FlhD from Burkholderia mallei is a transcriptional regulator of flagellar genes. Our binder is a nanobody, numbered sequentially along its chain.

Target: MSATSEMLAEINEVNLSYLLLAQRLLREDKAMGMFRMGISEELADVLVNLTLAQTVKLAASNQMLCRFRFDDHALLSSLADKGRSSAVSHAHSAILMAGQPVESLR

Starting nanobody: QVQLQESGGGLVQAGGSLRLSCAASGRTDDILLEGWYRQAPGKEREFVATINVLGRLYYADSVKGRFTISRDNAKNTVYLQMNSLKPEDTAVYYCAAGLRFVFGEGPRVSDMDYWGQGTQVTVSS

The two are predicted to dock like this:
């Protein structure tokens, strides 16, 4: 099996884990699940109602279903460069994560 | 609430082949992982092969190229085709199923939630 084929298989497995975790979080506490996943209620309602067969079929995409939550390259780059000041970097990461809009996940 | 029944074990000469079957019944819709483990006398149970719900296959190094795991979803049955058998393959073979999705390397014994009773495979020299 080629390295590319193995990477695609790994993408599919990450997608399945992501979907199964989302379903579990949403079924346990919908509001908290939406907050942790950064998703709208419309998307949450779709995800929580997927059967395992539907979930597996969706996961078998060759693209990541989850998206990187932050687009601010400057803050993320600053965090990586200032690894010696990890306490400050953690504070910046927490502020960045708290500011991410949910509707951007449509 | 899942029952697993192995079949296909027996006595075979070195170099021969056997095909094991594992029929699953009960609440099978939630199975995310299925596979085969084996235990020789005086040894710990060891991983042989698994297939997950996405169809990805994992094999122990000692059986790669000789054993093939497959699944027939219509029959809820998992197969282990064992070719080029060696006396070292002599063991009780167990079918196992898991309700958790596991990344990476082949699943450990602790990752499996249900087990069959086992079928004896004996490879004579």
């Amino acid at each position: 099996m080629s390295a590319t084929s193995e990477m695609l298989a790994e993408i599919n497995e990450v997608n399945l884990s992501y979907l199964l975790l989302a379903q579990r979080l949403l079924r346990e506490d919908k509001a908290m699940g939406m907050f942790r996943m950064g998703i709208s209620e419309e998307l949450a309602d779709v995800l929580v109602n997927l059967t395992l067969a539907q979930t597996v079929k969706l996961a078998a995409s060759n693209q990541m279903l989850c998206r990187f939550r932050f687009d601010d390259h400057a803050l993320l780059s600053s965090l990586a460069d200032k690894g010696r000041s990890s306490a400050v970097s953690h504070a910046h990461s927490a502020i960045l994560m708290a500011g991410q809009p949910v509707e951007s996940l449509r | 609430q899942v029952q697993l029944q192995e079949s296909g074990g027996g006595l075979v000469q070195a170099g021969g082949s056997l095909r094991l079957s594992c029929a699953a019944s009960g609440r099978t819709d939630d199975i995310l992982l299925e596979g085969w483990y084996r235990q020789a006398p005086g040894k710990e149970r060891e991983f042989v092969a698994t297939i997950n719900v996405l169809g990805r296959l994992y094999y122990a190094d000692s059986v790669k190229g000789r054993f093939t795991i497959s699944r027939d979803n219509a029959k809820n049955t998992v197969y282990l085709q064992m070719n080029s058998l060696k006396p070292e393959d002599t063991a009780v073979y167990y079918c196992a199923a898991g309700l958790r999705f596991v990344f990476g390397e082949g699943p450990r014994v602790s990752d499996m939630d249900y087990w069959g009773q086992g079928t004896q495979v004996t490879v004579s020299s």

The site on FlhD is helical. It combines acidic E6, E10 and E13, polar N12 and S17, and nonpolar A9, V14, L16, L20, L52, V56 and A59. All structures and binding outcomes here are predictions, with no measurements behind them.

Each mutant is compared with its parent, the best design so far, and only a mutant that improves on the parent replaces it. The first parent is the starting nanobody, which cannot be placed reliably on the target.

We begin with R to T at position 56 in CDR2 and G to L at position 104 in CDR3. In predicted binding, this mutant is impaired. It trades away a positive charge and a flexible glycine, but neither design has a dependable pose from which to read a cause.

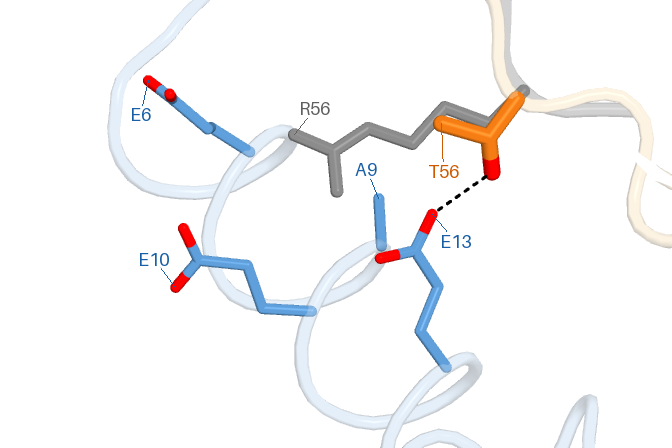
R to T at position 56 near target E6, A9, E10 and E13, with the old side chain gray, the new one orange and target residues blue. The close-ups each come from a single predicted structure, whose polar contacts are dashed; the discussion ignores those that don't recur across predictions.

Changing L to W at position 54 in CDR2 and F to Y at position 101 in CDR3 appears detrimental to predicted binding. Both side chains grow, but placement remains uncertain, so contacts offer no explanation.

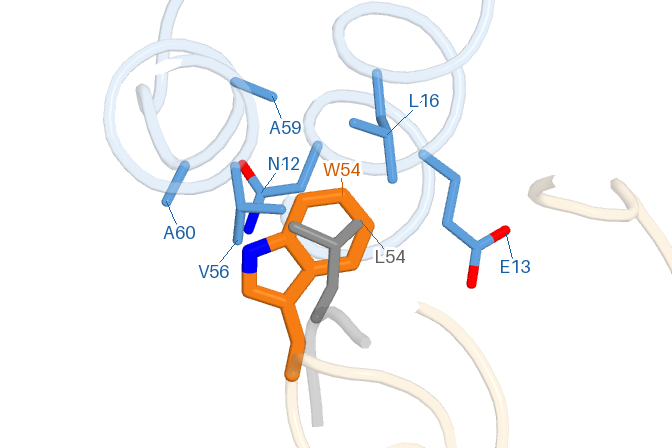
L to W at position 54, with target N12, E13, L16 and V56.

If the binder undergoes L to M at position 32 in CDR1, its complex is expected to form more readily. A credible pose emerges, with M32 against target L20 and L52. Unbranched, flexible methionine plausibly fits this hydrophobic patch better than leucine does. This mutant becomes the parent.

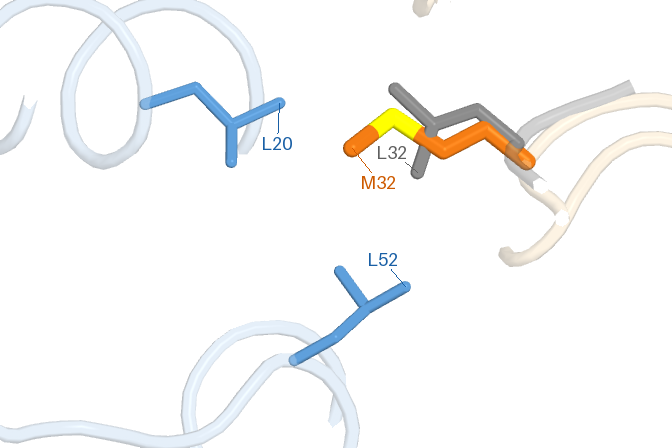
L to M at position 32, with target L20 and L52.

If we introduce L to F at position 54 and F to K at position 103 in CDR3, we see roughly steady predicted binding. F54 keeps leucine's contacts with target N12, E13, L16 and V56 and adds A9, A59 and A60. K103, however, gives up target E13 and V14 and only grazes S17. Gains and losses may cancel, and the parent stays.

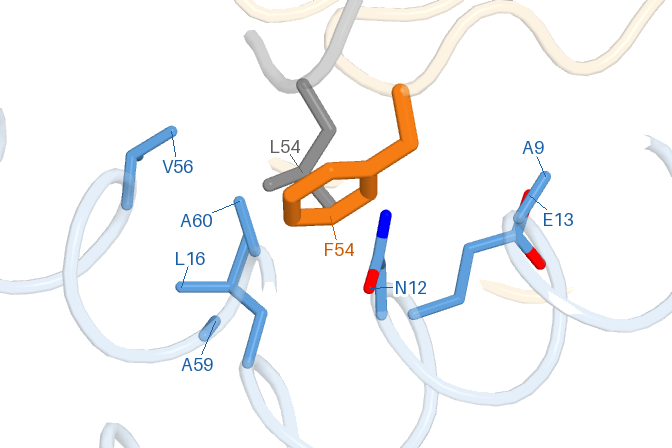
L to F at position 54, with target A9, N12, E13, L16, V56, A59 and A60.

Judged against the parent, D to E at position 30 with M to F at position 32, both in CDR1, confers essentially no change in modelled binding. Either acid just brushes target L52. F32 covers target L20 and L52 as methionine does, suggesting that this patch accepts more than one hydrophobic shape. Neither edit is kept.

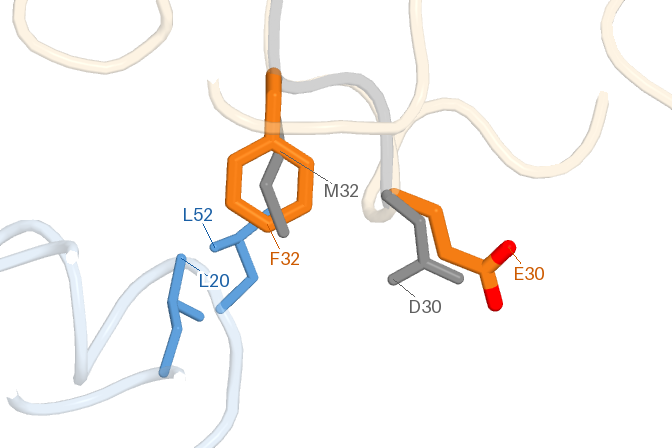
M to F at position 32 and D to E at position 30, with target L20 and L52.

Now take D to L at position 30, I to Y at position 31, V to M at position 53 and F to R at position 101. In predicted binding, this mutant is severely impaired, and it has no reliable pose. In the parent, D30 and I31 skim target L52, V53 meets target V56, and F101 lies against target E13, L16, S17 and L20. Placing a charge beside those leucines may be costly, though no edit is isolated.

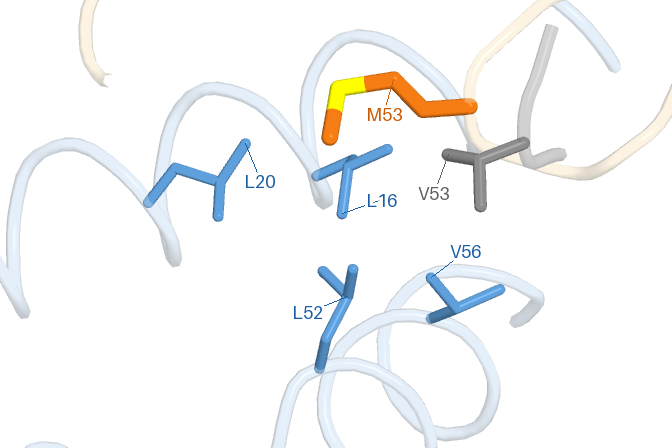
V to M at position 53, with target L16, L20, L52 and V56.

Changing D to V at position 29 in CDR1 and F to R at position 103 appears beneficial to predicted binding. Binder position 29 only grazes target L52 either way. R103 preserves the packing against target E13 and V14 and adds a hydrogen bond to S17. Arginine's long stem and charged tip seem suited to this mixed, acidic surface, although the credit cannot be separated. Both edits carry forward.

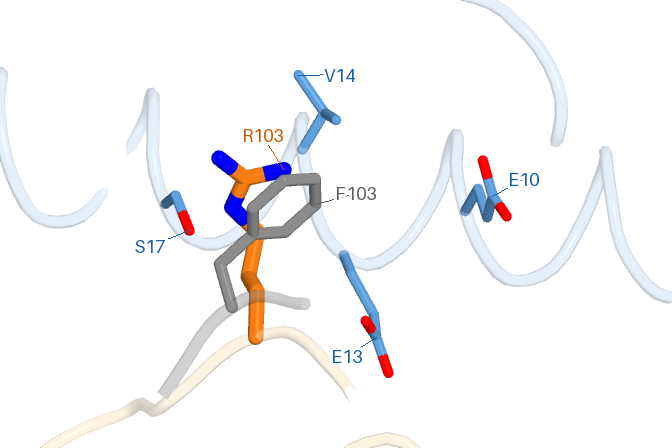
F to R at position 103, with target E10, E13, V14 and S17.

If the binder undergoes N to R at position 52, L to I at position 54, R to K at position 56 and F to K at position 101, its complex is expected to form far less readily. All four original residues touch target E13, N52 through a hydrogen bond and R56 through a salt bridge. The mutant has no trustworthy pose, perhaps because so much of this cluster changes at once.

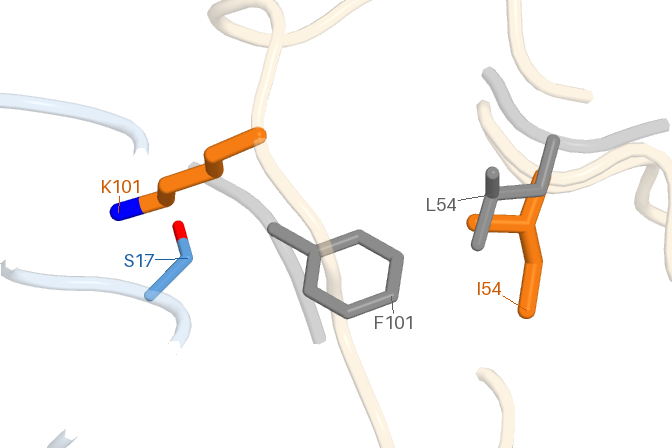
F to K at position 101 and L to I at position 54 near target S17, with the old binder laid onto the new pose.

If we introduce E to T at position 34 in CDR1 and L to I at position 57 in CDR2, we see looser predicted binding. Neither position holds a steady target contact before or after. Yet binder M32 leaves target L20 and L52, and binder R56 loses its salt bridge to target E6. The harm seems indirect, and new packing by binder I31 and L54 apparently fails to compensate.

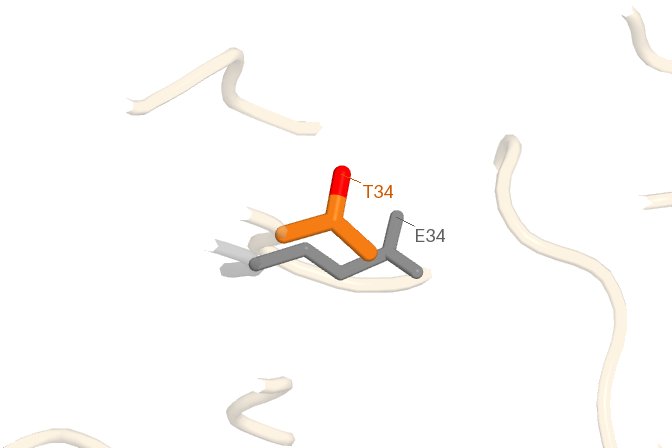
E to T at position 34, with no target residue close enough to draw.

Against the parent, R to H at position 103 with G to R at position 104 confers diminished modelled binding. The pose becomes uncertain. Histidine may be too short to reproduce arginine's hydrogen bond to target S17, or a large side chain may not fit where glycine skims target E13.

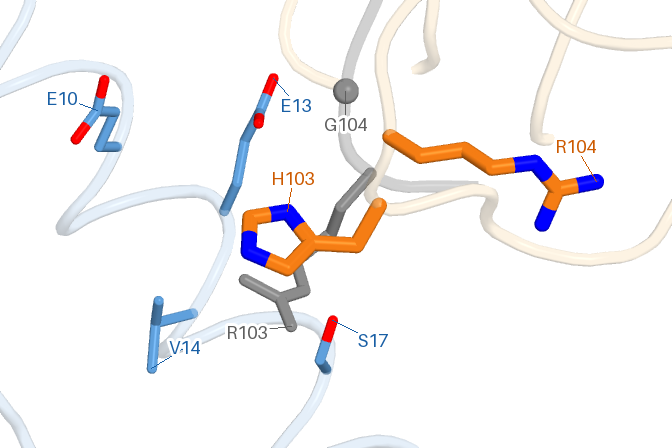
R to H at position 103 and G to R at position 104, with target E10, E13, V14 and S17.

Next come D to V at position 30 and R to G at position 103. Binding-wise, this mutant is predicted to be impaired. V30 settles against target L52, and the binder's G104 backbone gains a hydrogen bond to target E13. But G103 loses target V14 and S17, while binder M32, R56 and F101 each shed contact, which probably outweighs the gains.

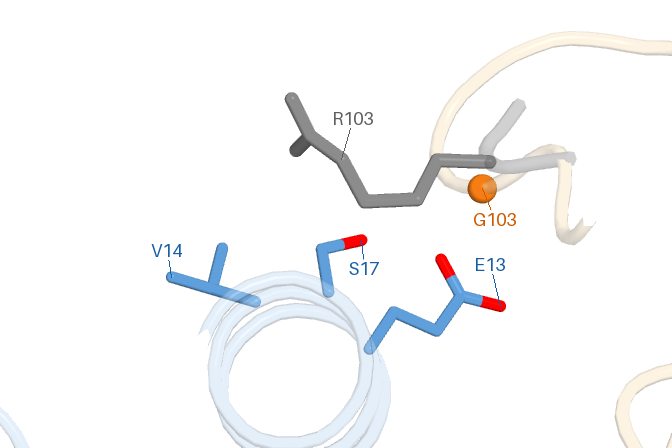
R to G at position 103, with target E13, V14 and S17.

Combining V to D at position 29, L to R at position 33, G to A at position 98 and R to G at position 108 appears slightly beneficial to predicted binding. The restored D29 still just brushes target L52, and the other three positions make no lasting contact. Binder R103 now packs against target S17, and the G104 backbone hydrogen-bonds to target E13, perhaps through subtle loop reshaping. This is the new parent.

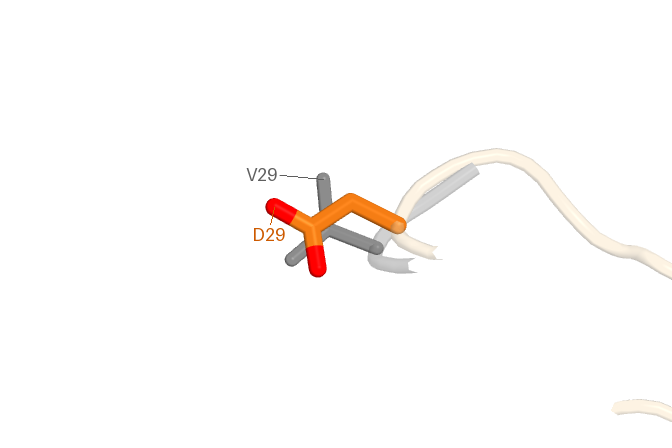
V to D at position 29, with no target residue close enough to draw.

If the binder undergoes L to I at position 57, A to G at position 98, R to F at position 103 and G to R at position 108, its complex is expected to form much less readily. Only position 103 steadily touches the target, and phenylalanine there keeps E13 and V14 but loses S17. The binder's G104 backbone bond also disappears. A weakened CDR3 grip is plausible, though any of the edits could contribute.

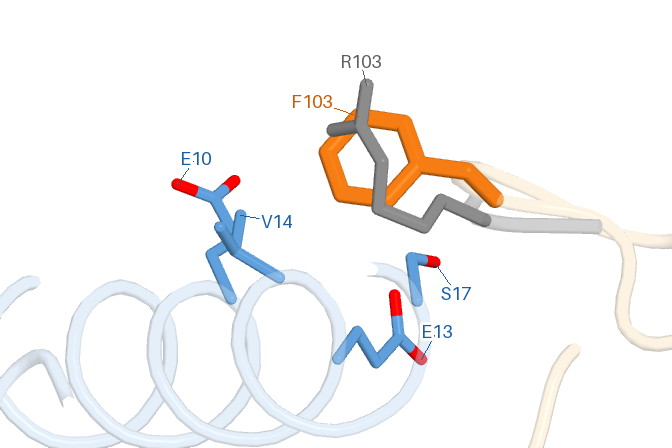
R to F at position 103, with target E10, E13, V14 and S17.

If we introduce L to I at position 57 and Y to F at position 58, both in CDR2, we see tighter predicted binding. Position 57 still has no steady contact, and removing the tyrosine hydroxyl removes a hydrogen bond to target E13. The contacts do not explain the gain. Both edits are kept.

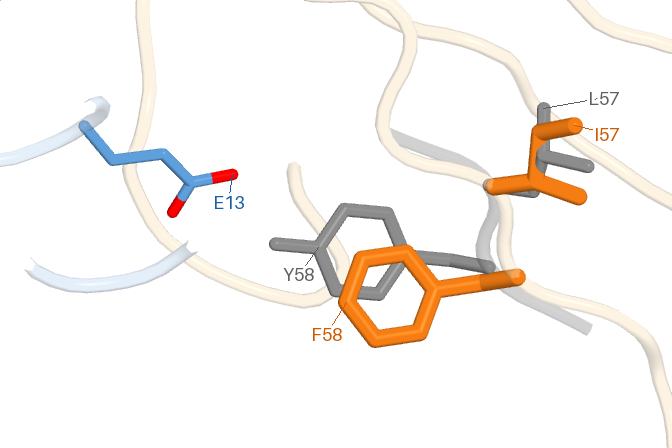
Y to F at position 58 and L to I at position 57, with target E13.

Judged against the parent, D to I at position 29 confers greatly diminished modelled binding. D29 hardly reaches target L52, yet this lone edit leaves no dependable pose. Contacts do not account for that, and hydrophobicity alone is a poor explanation, since an earlier parent carries valine here.

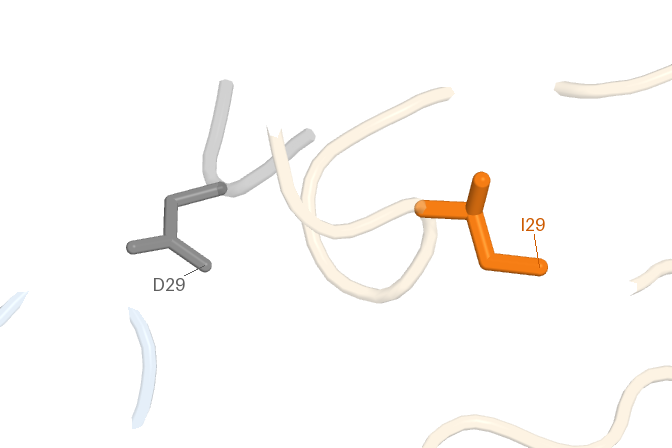
D to I at position 29, with the old binder laid onto the new pose and no target residue close enough to draw.

Consider R to T at position 56 on its own. In predicted binding, this mutant is severely impaired. R56 forms salt bridges with target E6 and E13 and rests against A9. Short, neutral threonine cannot make those bridges, which likely explains why the pose becomes unreliable.

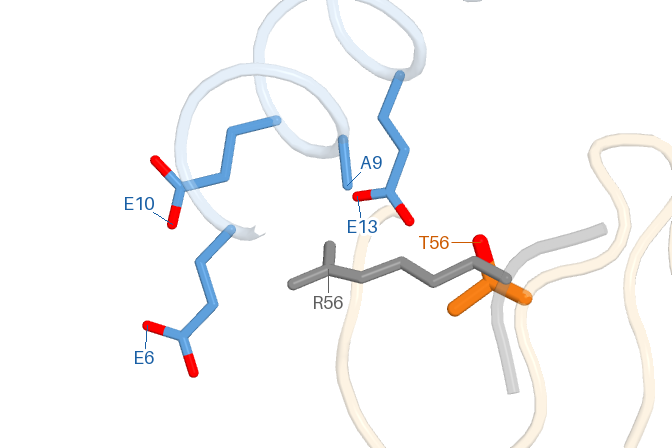
R to T at position 56, with target E6, A9, E10 and E13.

The best design overall is therefore the parent that acquires I57 and F58. It also differs from the start by M32, R33, A98, R103 and G108. Its predicted binding is far better than the starting nanobody's, with moderate confidence in the interface.

Final nanobody: QVQLQESGGGLVQAGGSLRLSCAASGRTDDIMREGWYRQAPGKEREFVATINVLGRIFYADSVKGRFTISRDNAKNTVYLQMNSLKPEDTAVYYCAAALRFVRGEGPGVSDMDYWGQGTQVTVSS

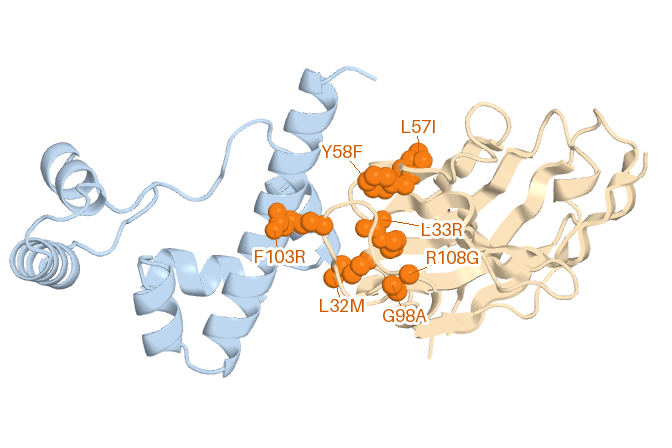
The whole final complex, with the target pale blue, the binder pale orange and side chains that differ from the start as orange spheres.

What does FlhD want from a binder? The predictions favor surrounding target E13 with a salt bridge from binder R56, which also reaches target E6, and hydrogen bonds from binder N52 and the G104 backbone. They also favor arginine at position 103, along target E13, V14 and S17, although that position is never edited alone.

Beside this polar cluster, the favored design uses hydrophobic side chains: M32 on target L20 and L52, V53 on target L52 and V56, L54 on target L16, and F101 on target L16 and L20. Phenylalanine seems tolerated at binder positions 32 and 54.

The predictions argue most directly against threonine at position 56 and isoleucine at position 29. Combined edits also caution against a positive charge at 101, glycine or histidine at 103, and bulk at 104. Positions with little target contact can still shift predicted binding, so they should not be assumed free to change.